The site on the Obg domain of the GTPase Obg from Herpetosiphon aurantiacus posed a problem of mixed chemistry. Leucine and phenylalanine side chains, which favor burial, lay among charged groups and loop backbone that need either water or a hydrogen-bonding partner. A binder had to cover the former without stranding the latter.

Target sequence: SDFIDRALITVKAGDGGDGMATFRREKYVPRGGPDGGDGGRGGSVYLEVSPHLNTLLPFRFETHFEADKGLNAGRQRKRGRTGEDTFIRVPPGTIVSAEIEGEVQTVDLLFPGQKLLVARGGKGGLGNTHFATASNQVPRIAELGQPGEERELQLELKVI

Starting minibinder, 63 residues: DEEEAIERIAERIERLAEEYGLSPEEVLELVEFFVVNVIGDRGPEELRPARERVLERLEERRR

The predicted pose of the binder on its target:
Amino acid sequence: SDFIDRALITVKAGDGGDGMATFRREKYVPRGGPDGGDGGRGGSVYLEVSPHLNTLLPFRFETHFEADKGLNAGRQRKRGRTGEDTFIRVPPGTIVSAEIEGEVQTVDLLFPGQKLLVARGGKGGLGNTHFATASNQVPRIAELGQPGEERELQLELKVI
Amino acid sequence: DEEEAIERIAERIERLAEEYGLSPEEVLELVEFFVVNVIGDRGPEELRPARERVLERLEERRR
């Protein structure tokens, strides 16, 4: 008879970095226009099939996985760096289930190199250059970065 | 840095092995898992040096 290996893990994509509210500084110019950059995108979390793996045993000990946060913006329209994605390698034949908006979604991961996005990184916040208007050419506001997705995944593998 | 990654992998596995009383077979499965996930999914011959170095570090840490 077959043995089914199971694991429950949590995944957290990175939050986006904040946008910046700054202004150009030039000699003899008391007020420059906005030059705040955008925050970087948070990293996303993927599962990836690896032919080198045969069990879900490691997931008994490694149950929480995160991708990197995006970095905050800088001045002179310098964008924050995008956070690195995280790839969680699983054996071929792993069945992944998650509850999304009240419904269980299930995906079979069969082929080496196959990837599945399981948590999307958060958008970076816009810098103040995006908020200038005719009536306010020097806005002092910027967006915060958006949170990354967080999910609980059930992994199943039939072991012979 | 690959050498730094190898050290972190060995340290993590040692802690898990001590905490949970892992068998040698279970340790080998963790070595494969961490090598593939931390260093990258390469062909078996390309991963062998990293695998061997992790195993060497684990042996050194027991002495």

All structures and outcomes here were computed, with each mutation's effect inferred from a predicted complex and never measured.

The binder's first helix initially lay against target Phe61 and Glu62. Its second ran from target Leu57 and Pro58 toward His52 and Arg89, and the following loop and third helix also met His52. Each trial mutated the incumbent, the best binder so far.

## Trial 1: position 20

Tyrosine 20 to phenylalanine left the binder's predicted hold on the target far looser than the starting design's. Tyr20, in the first helix, had packed against target Phe61, and the variant could not be placed reliably. Since only a hydroxyl was removed, that ring contact did not explain the loss.

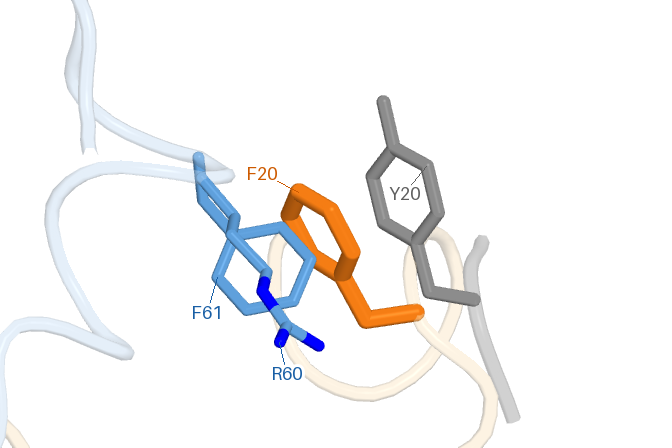
Tyrosine 20 to phenylalanine, overlaid on the earlier pose near target Arg60 and Phe61, with the old side chain gray, the new one orange and target residues blue. Each close-up shows one of several predicted models, with close polar atoms joined by dashes; the description keeps to bonds found in a majority of the models.

## Trial 2: position 49

With proline 49 to glutamate, the modelled hold tightened, and the variant became the incumbent. Neither residue made steady target contact. Elsewhere, binder Glu29 gained packing on target Thr55, Glu32 lost its packing on His52, and Asp41 lost its hydrogen bonds to Ser50 and His52. These shifts hardly explained the gain; removing a proline may have steadied the third helix.

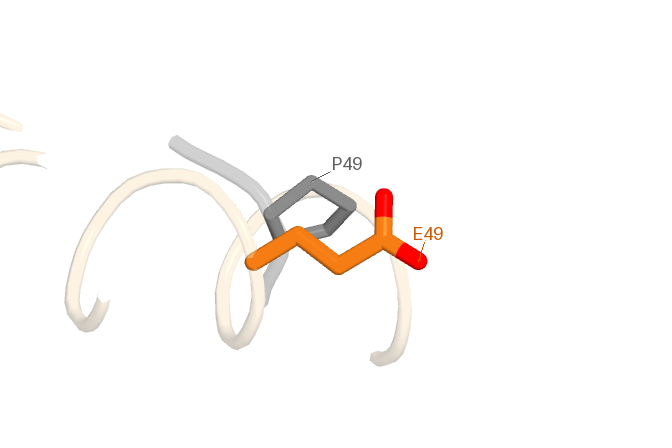
Proline 49 to glutamate, with no target residue near enough to draw.

## Trial 3: positions 20 and 36

By the model's account, tyrosine 20 to serine with valine 36 to threonine likely diminished binding greatly, leaving no dependable pose. Serine removed the ring facing target Phe61, while threonine put a hydroxyl where valine had packed against target His52, Leu53 and Arg89. Either loss of nonpolar surface could have been responsible.

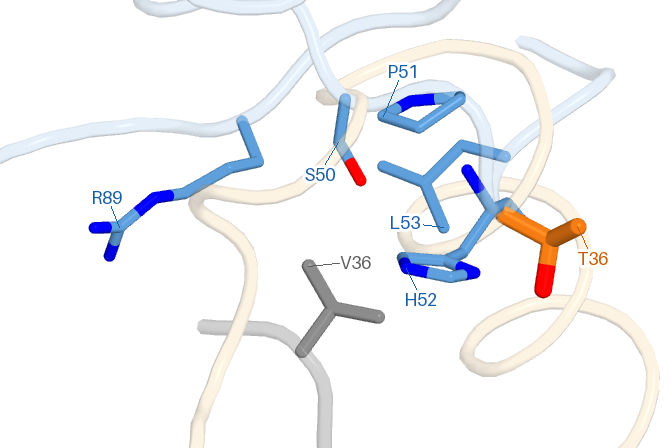
Valine 36 to threonine, overlaid on the earlier pose near target His52, Leu53 and Arg89.

## Trial 4: position 16

The predicted grip of the leucine 16 to tryptophan variant loosened sharply. Leu16 had packed against target Phe61 from the first helix, and its replacement gave no convincing complex. A broad, rigid indole was probably hard to accommodate there.

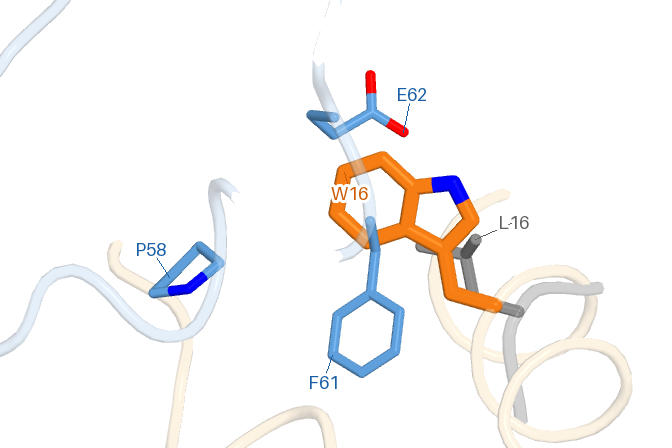
Leucine 16 to tryptophan, overlaid on the earlier pose near target Pro58, Phe61 and Glu62.

## Trial 5: position 33

The phenylalanine 33 to arginine variant was predicted to be a much weaker binder than the incumbent, and its placement was uncertain. From the middle of the second helix, Phe33 had contacted target Pro58, Phe59 and Phe65. Burying a charge among those nonpolar rings was presumably too costly, even with target Glu62 nearby.

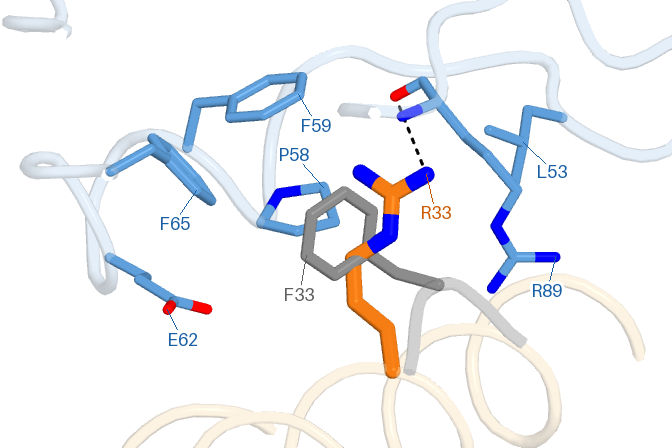
Phenylalanine 33 to arginine, beside target Pro58, Phe59, Glu62 and Phe65.

## Trial 6: positions 20 and 41

Tyrosine 20 to phenylalanine with aspartate 41 to glutamate left the computed hold about as it was, so the incumbent stayed. Phe20 kept the packing on target Phe61. In the binder's loop, Asp41 had sat near the like-charged target Glu48, whereas the longer Glu41 hydrogen-bonded to target Ser50. Phe20 was thus tolerated here, perhaps because of Glu41 or the inherited Glu49.

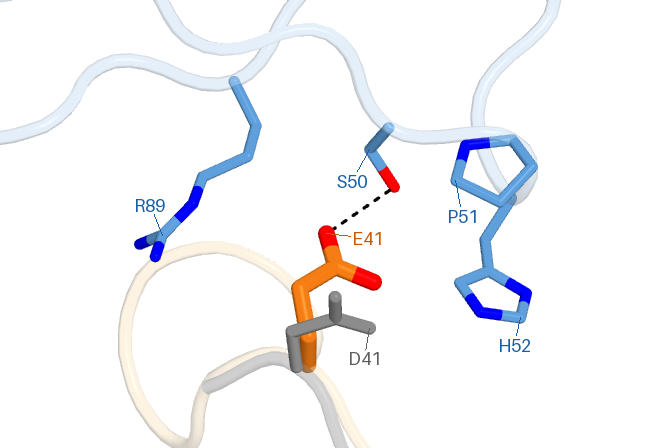
Aspartate 41 to glutamate, beside target Ser50, His52 and Arg89.

## Trial 7: position 34

With phenylalanine 34 to tyrosine, the predicted hold tightened, and the mutation was kept. The ring still packed against target Glu62, and the new hydroxyl hydrogen-bonded to it, plausibly giving that acid a better partner. Binder Arg12 also gained a hydrogen bond to the target's Phe61 backbone and Phe33 reached Leu53, although Glu29 left Leu57.

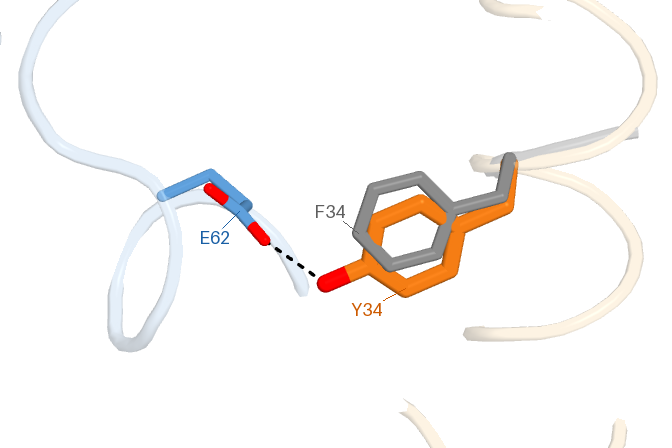
Phenylalanine 34 to tyrosine, beside target Glu62.

## Trial 8: positions 26, 32, 37 and 47

Together, glutamate 26 to arginine, glutamate 32 to serine, asparagine 37 to valine and leucine 47 to histidine likely diminished binding severely, according to the model. No credible pose emerged. Glu26 had packed on target Leu57 and Leu47 on His52, while Glu32 only grazed His52 and Leu53. Asn37 had hydrogen-bonded to the target's Arg89 backbone, which a valine side chain cannot do, making that mutation a suspect without isolating it.

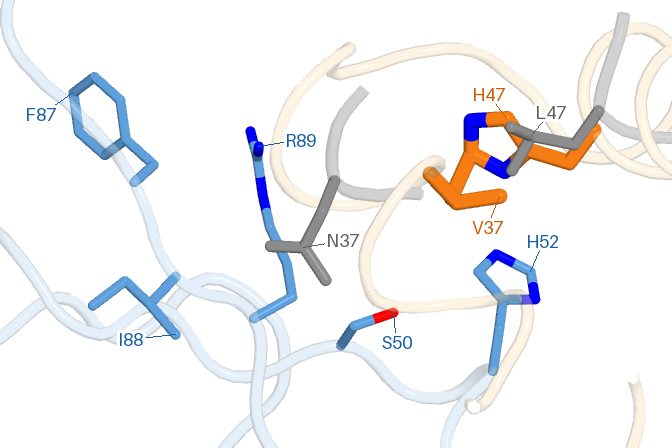
Asparagine 37 to valine and leucine 47 to histidine, overlaid on the earlier pose near target His52 and Arg89.

## Trial 9: positions 16 and 29

The modelled grip of the variant combining leucine 16 to lysine with glutamate 29 to isoleucine tightened, and both were carried forward. Lys16 preserved the packing on target Phe61, extended it to Glu62 and hydrogen-bonded to the Phe61 backbone, while binder Arg12 lost its bond there. Ile29 exchanged glutamate's contact with target Thr55 for Leu57 and Pro58, a natural match for a hydrocarbon. Binder Phe33 lost contact with target Leu53 and Glu62. Either mutation could have supplied the gain.

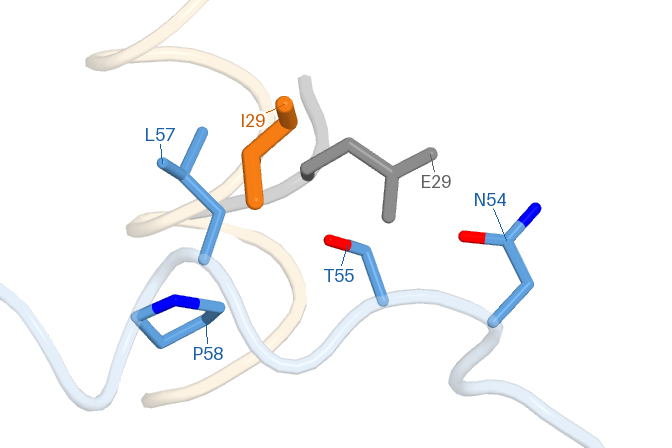
Glutamate 29 to isoleucine, beside target Thr55, Leu57 and Pro58.

## Trial 10: positions 32 and 34

Set against the incumbent, the variant with glutamate 32 to threonine and tyrosine 34 to threonine was a weaker binder in the prediction. Thr32, like glutamate, merely brushed target His52 and Leu53. Thr34 lost both packing and hydrogen bonding to target Glu62, the likelier cause, since its hydroxyl has little reach. Binder Leu30 and Val36 also left target Phe61 and Leu53, respectively, though Phe33 regained Leu53 and Asp41 bonded to Ser50.

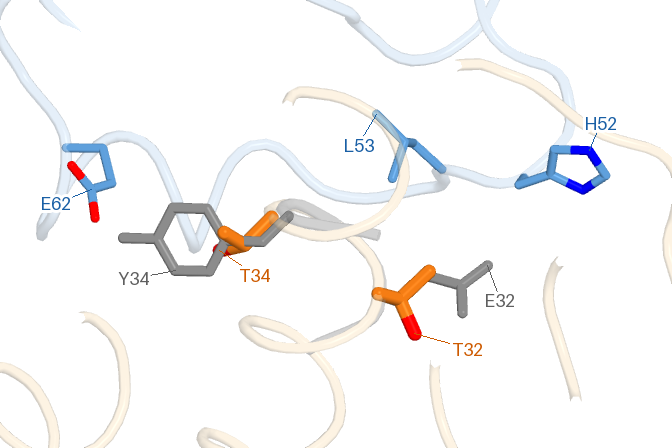
Glutamate 32 to threonine and tyrosine 34 to threonine, beside target His52, Leu53 and Glu62.

## Trial 11: position 30

Leucine 30 to tryptophan left the expected hold far looser than the incumbent's, with no settled binding mode. Leu30 had packed against target Pro58 and Phe61. Tryptophan is also hydrophobic, so bulk and shape were the probable obstacles.

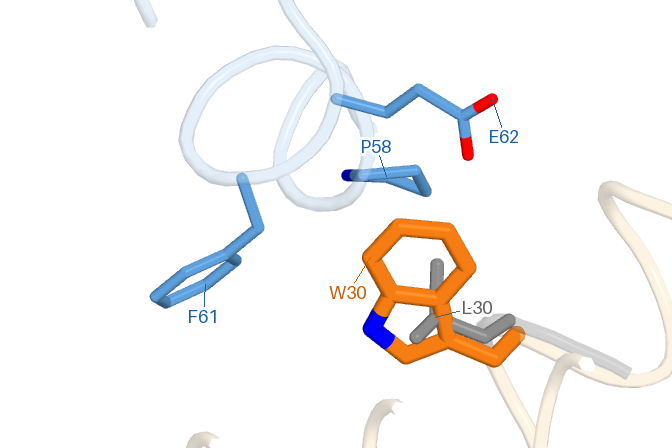
Leucine 30 to tryptophan, beside target Pro58, Phe61 and Glu62.

## Trial 12: position 43

With glycine 43 to proline, the predicted hold was essentially unchanged, and glycine was retained. Neither residue engaged the target steadily, and restricting this part of the binder's loop apparently offered nothing.

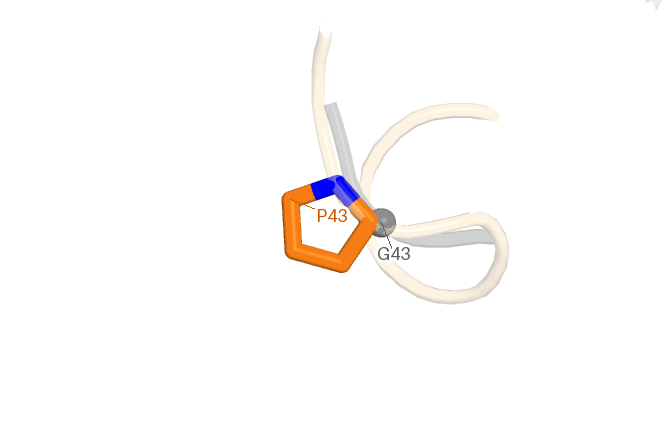
Glycine 43 to proline, with no target residue within drawing range.

## Trial 13: positions 16, 29, 30 and 47

From what the model said, lysine 16 to histidine, isoleucine 29 to tyrosine, leucine 30 to phenylalanine and leucine 47 to methionine likely reduced binding drastically. The variant had no trustworthy pose. Rings replaced the aliphatic chains that had met target Leu57, Pro58, Phe61 and Glu62, which suggested crowding. However, altering binder Leu47, which had packed on target His52, could also have contributed.

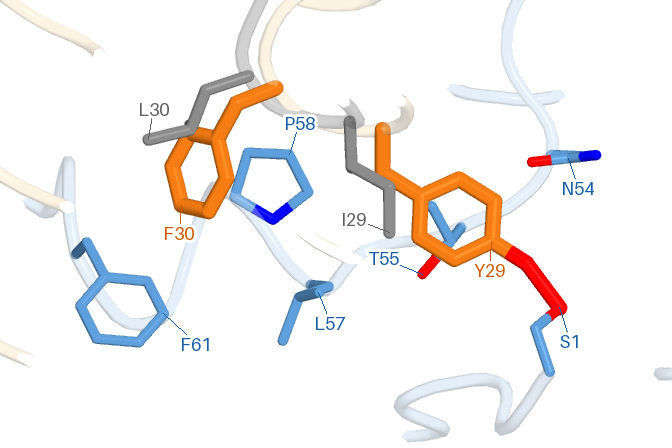
Isoleucine 29 to tyrosine and leucine 30 to phenylalanine, beside target Leu57, Pro58 and Phe61.

## Trial 14: positions 11, 17, 20 and 30

The computed grip of the variant carrying glutamate 11 to arginine, alanine 17 to histidine, tyrosine 20 to phenylalanine and leucine 30 to methionine tightened, making it the incumbent. Binder positions 11 and 17 had no steady target contact before or after. Phe20 still met target Phe61, and Met30 still met Pro58 and Phe61. Flexible methionine may have fitted better, but the unchanged contacts singled out no mutation.

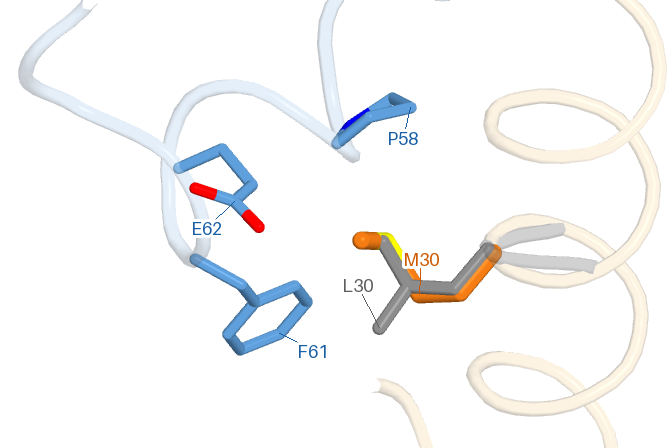
Leucine 30 to methionine, beside target Pro58, Phe61 and Glu62.

## Trial 15: positions 32 and 50

The variant pairing glutamate 32 to asparagine with alanine 50 to leucine was predicted to bind more strongly than the incumbent, and replaced it. Where glutamate had scarcely touched the target, the Asn32 amide hydrogen-bonded to the His52 backbone. Binder Phe33 lost target Phe65, and Val36 lost His52. The new bond was an appealing explanation, but binder Leu50, though no more in steady contact than alanine, might have helped through the third helix.

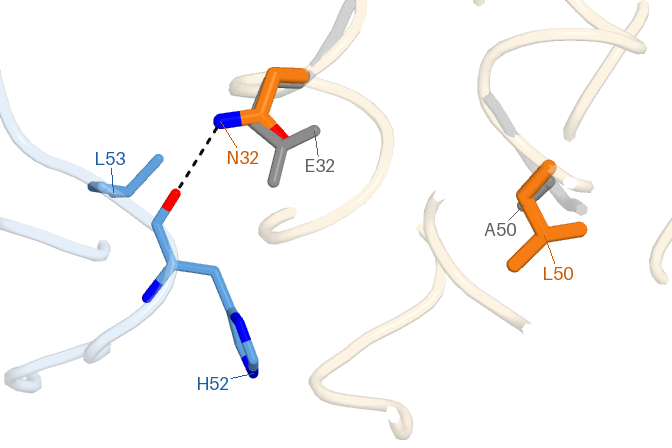
Glutamate 32 to asparagine and alanine 50 to leucine, with target His52 and Leu53.

## Trial 16: position 32

Asparagine 32 to leucine left the predicted hold much as it was, and asparagine stayed. Leu32 traded the bond to the target's His52 backbone for packing on Leu53, which binder Val36 ceased to touch. Binder Glu26 gained a salt bridge with target Arg60, while Asp41 approached the like-charged target Glu48. The hydrogen bond was evidently replaceable.

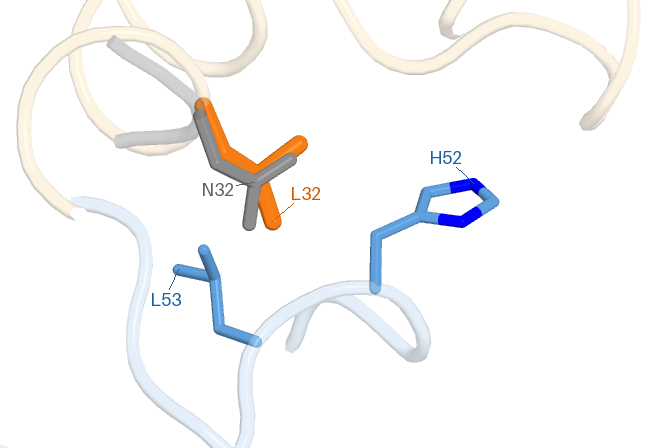
Asparagine 32 to leucine, beside target His52 and Leu53.

## The resulting design

The best design was that of trial 15, with a confidently modelled interface and predicted binding far better than the start's.

Final sequence: DEEEAIERIARRIERKHEEFGLSPEEVLIMVNFYVVNVIGDRGPEELRELRERVLERLEERRR

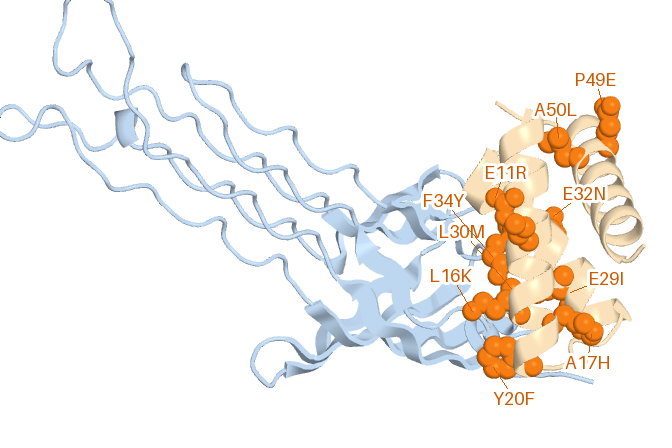
The final complex, with the target pale blue, the binder pale orange and side chains differing from the start as orange spheres.

## What this target wants

The predictions favored a nonpolar center: binder Phe33 against target Pro58 and Phe59, with aliphatic Ile29 and Met30 covering Leu57, Pro58 and Phe61. Binder Leu22 and a ring at position 20 also enclosed target Phe61, although the choice between tyrosine and phenylalanine depended on context.

Around target Glu62, they favored long side chains with polar tips: binder Arg12 and Lys16 for salt bridges, and Tyr34, the clearest isolated gain at the interface, for a hydrogen bond. At the other end, the favored design kept binder Val36 on target Leu53, Asn37 bonded to the Arg89 backbone, Asp41 to Ser50, and Leu47 against His52, though none was tested alone. Binder position 32 accepted asparagine or leucine, and Glu49 helped without steady contact.

The predictions argued against arginine at binder position 33 and tryptophan at 16 or 30. Less firmly, because other mutations came with them, they disfavored small polar residues at 20, 34 or 36, valine at 37, and further rings at 16, 29 and 30.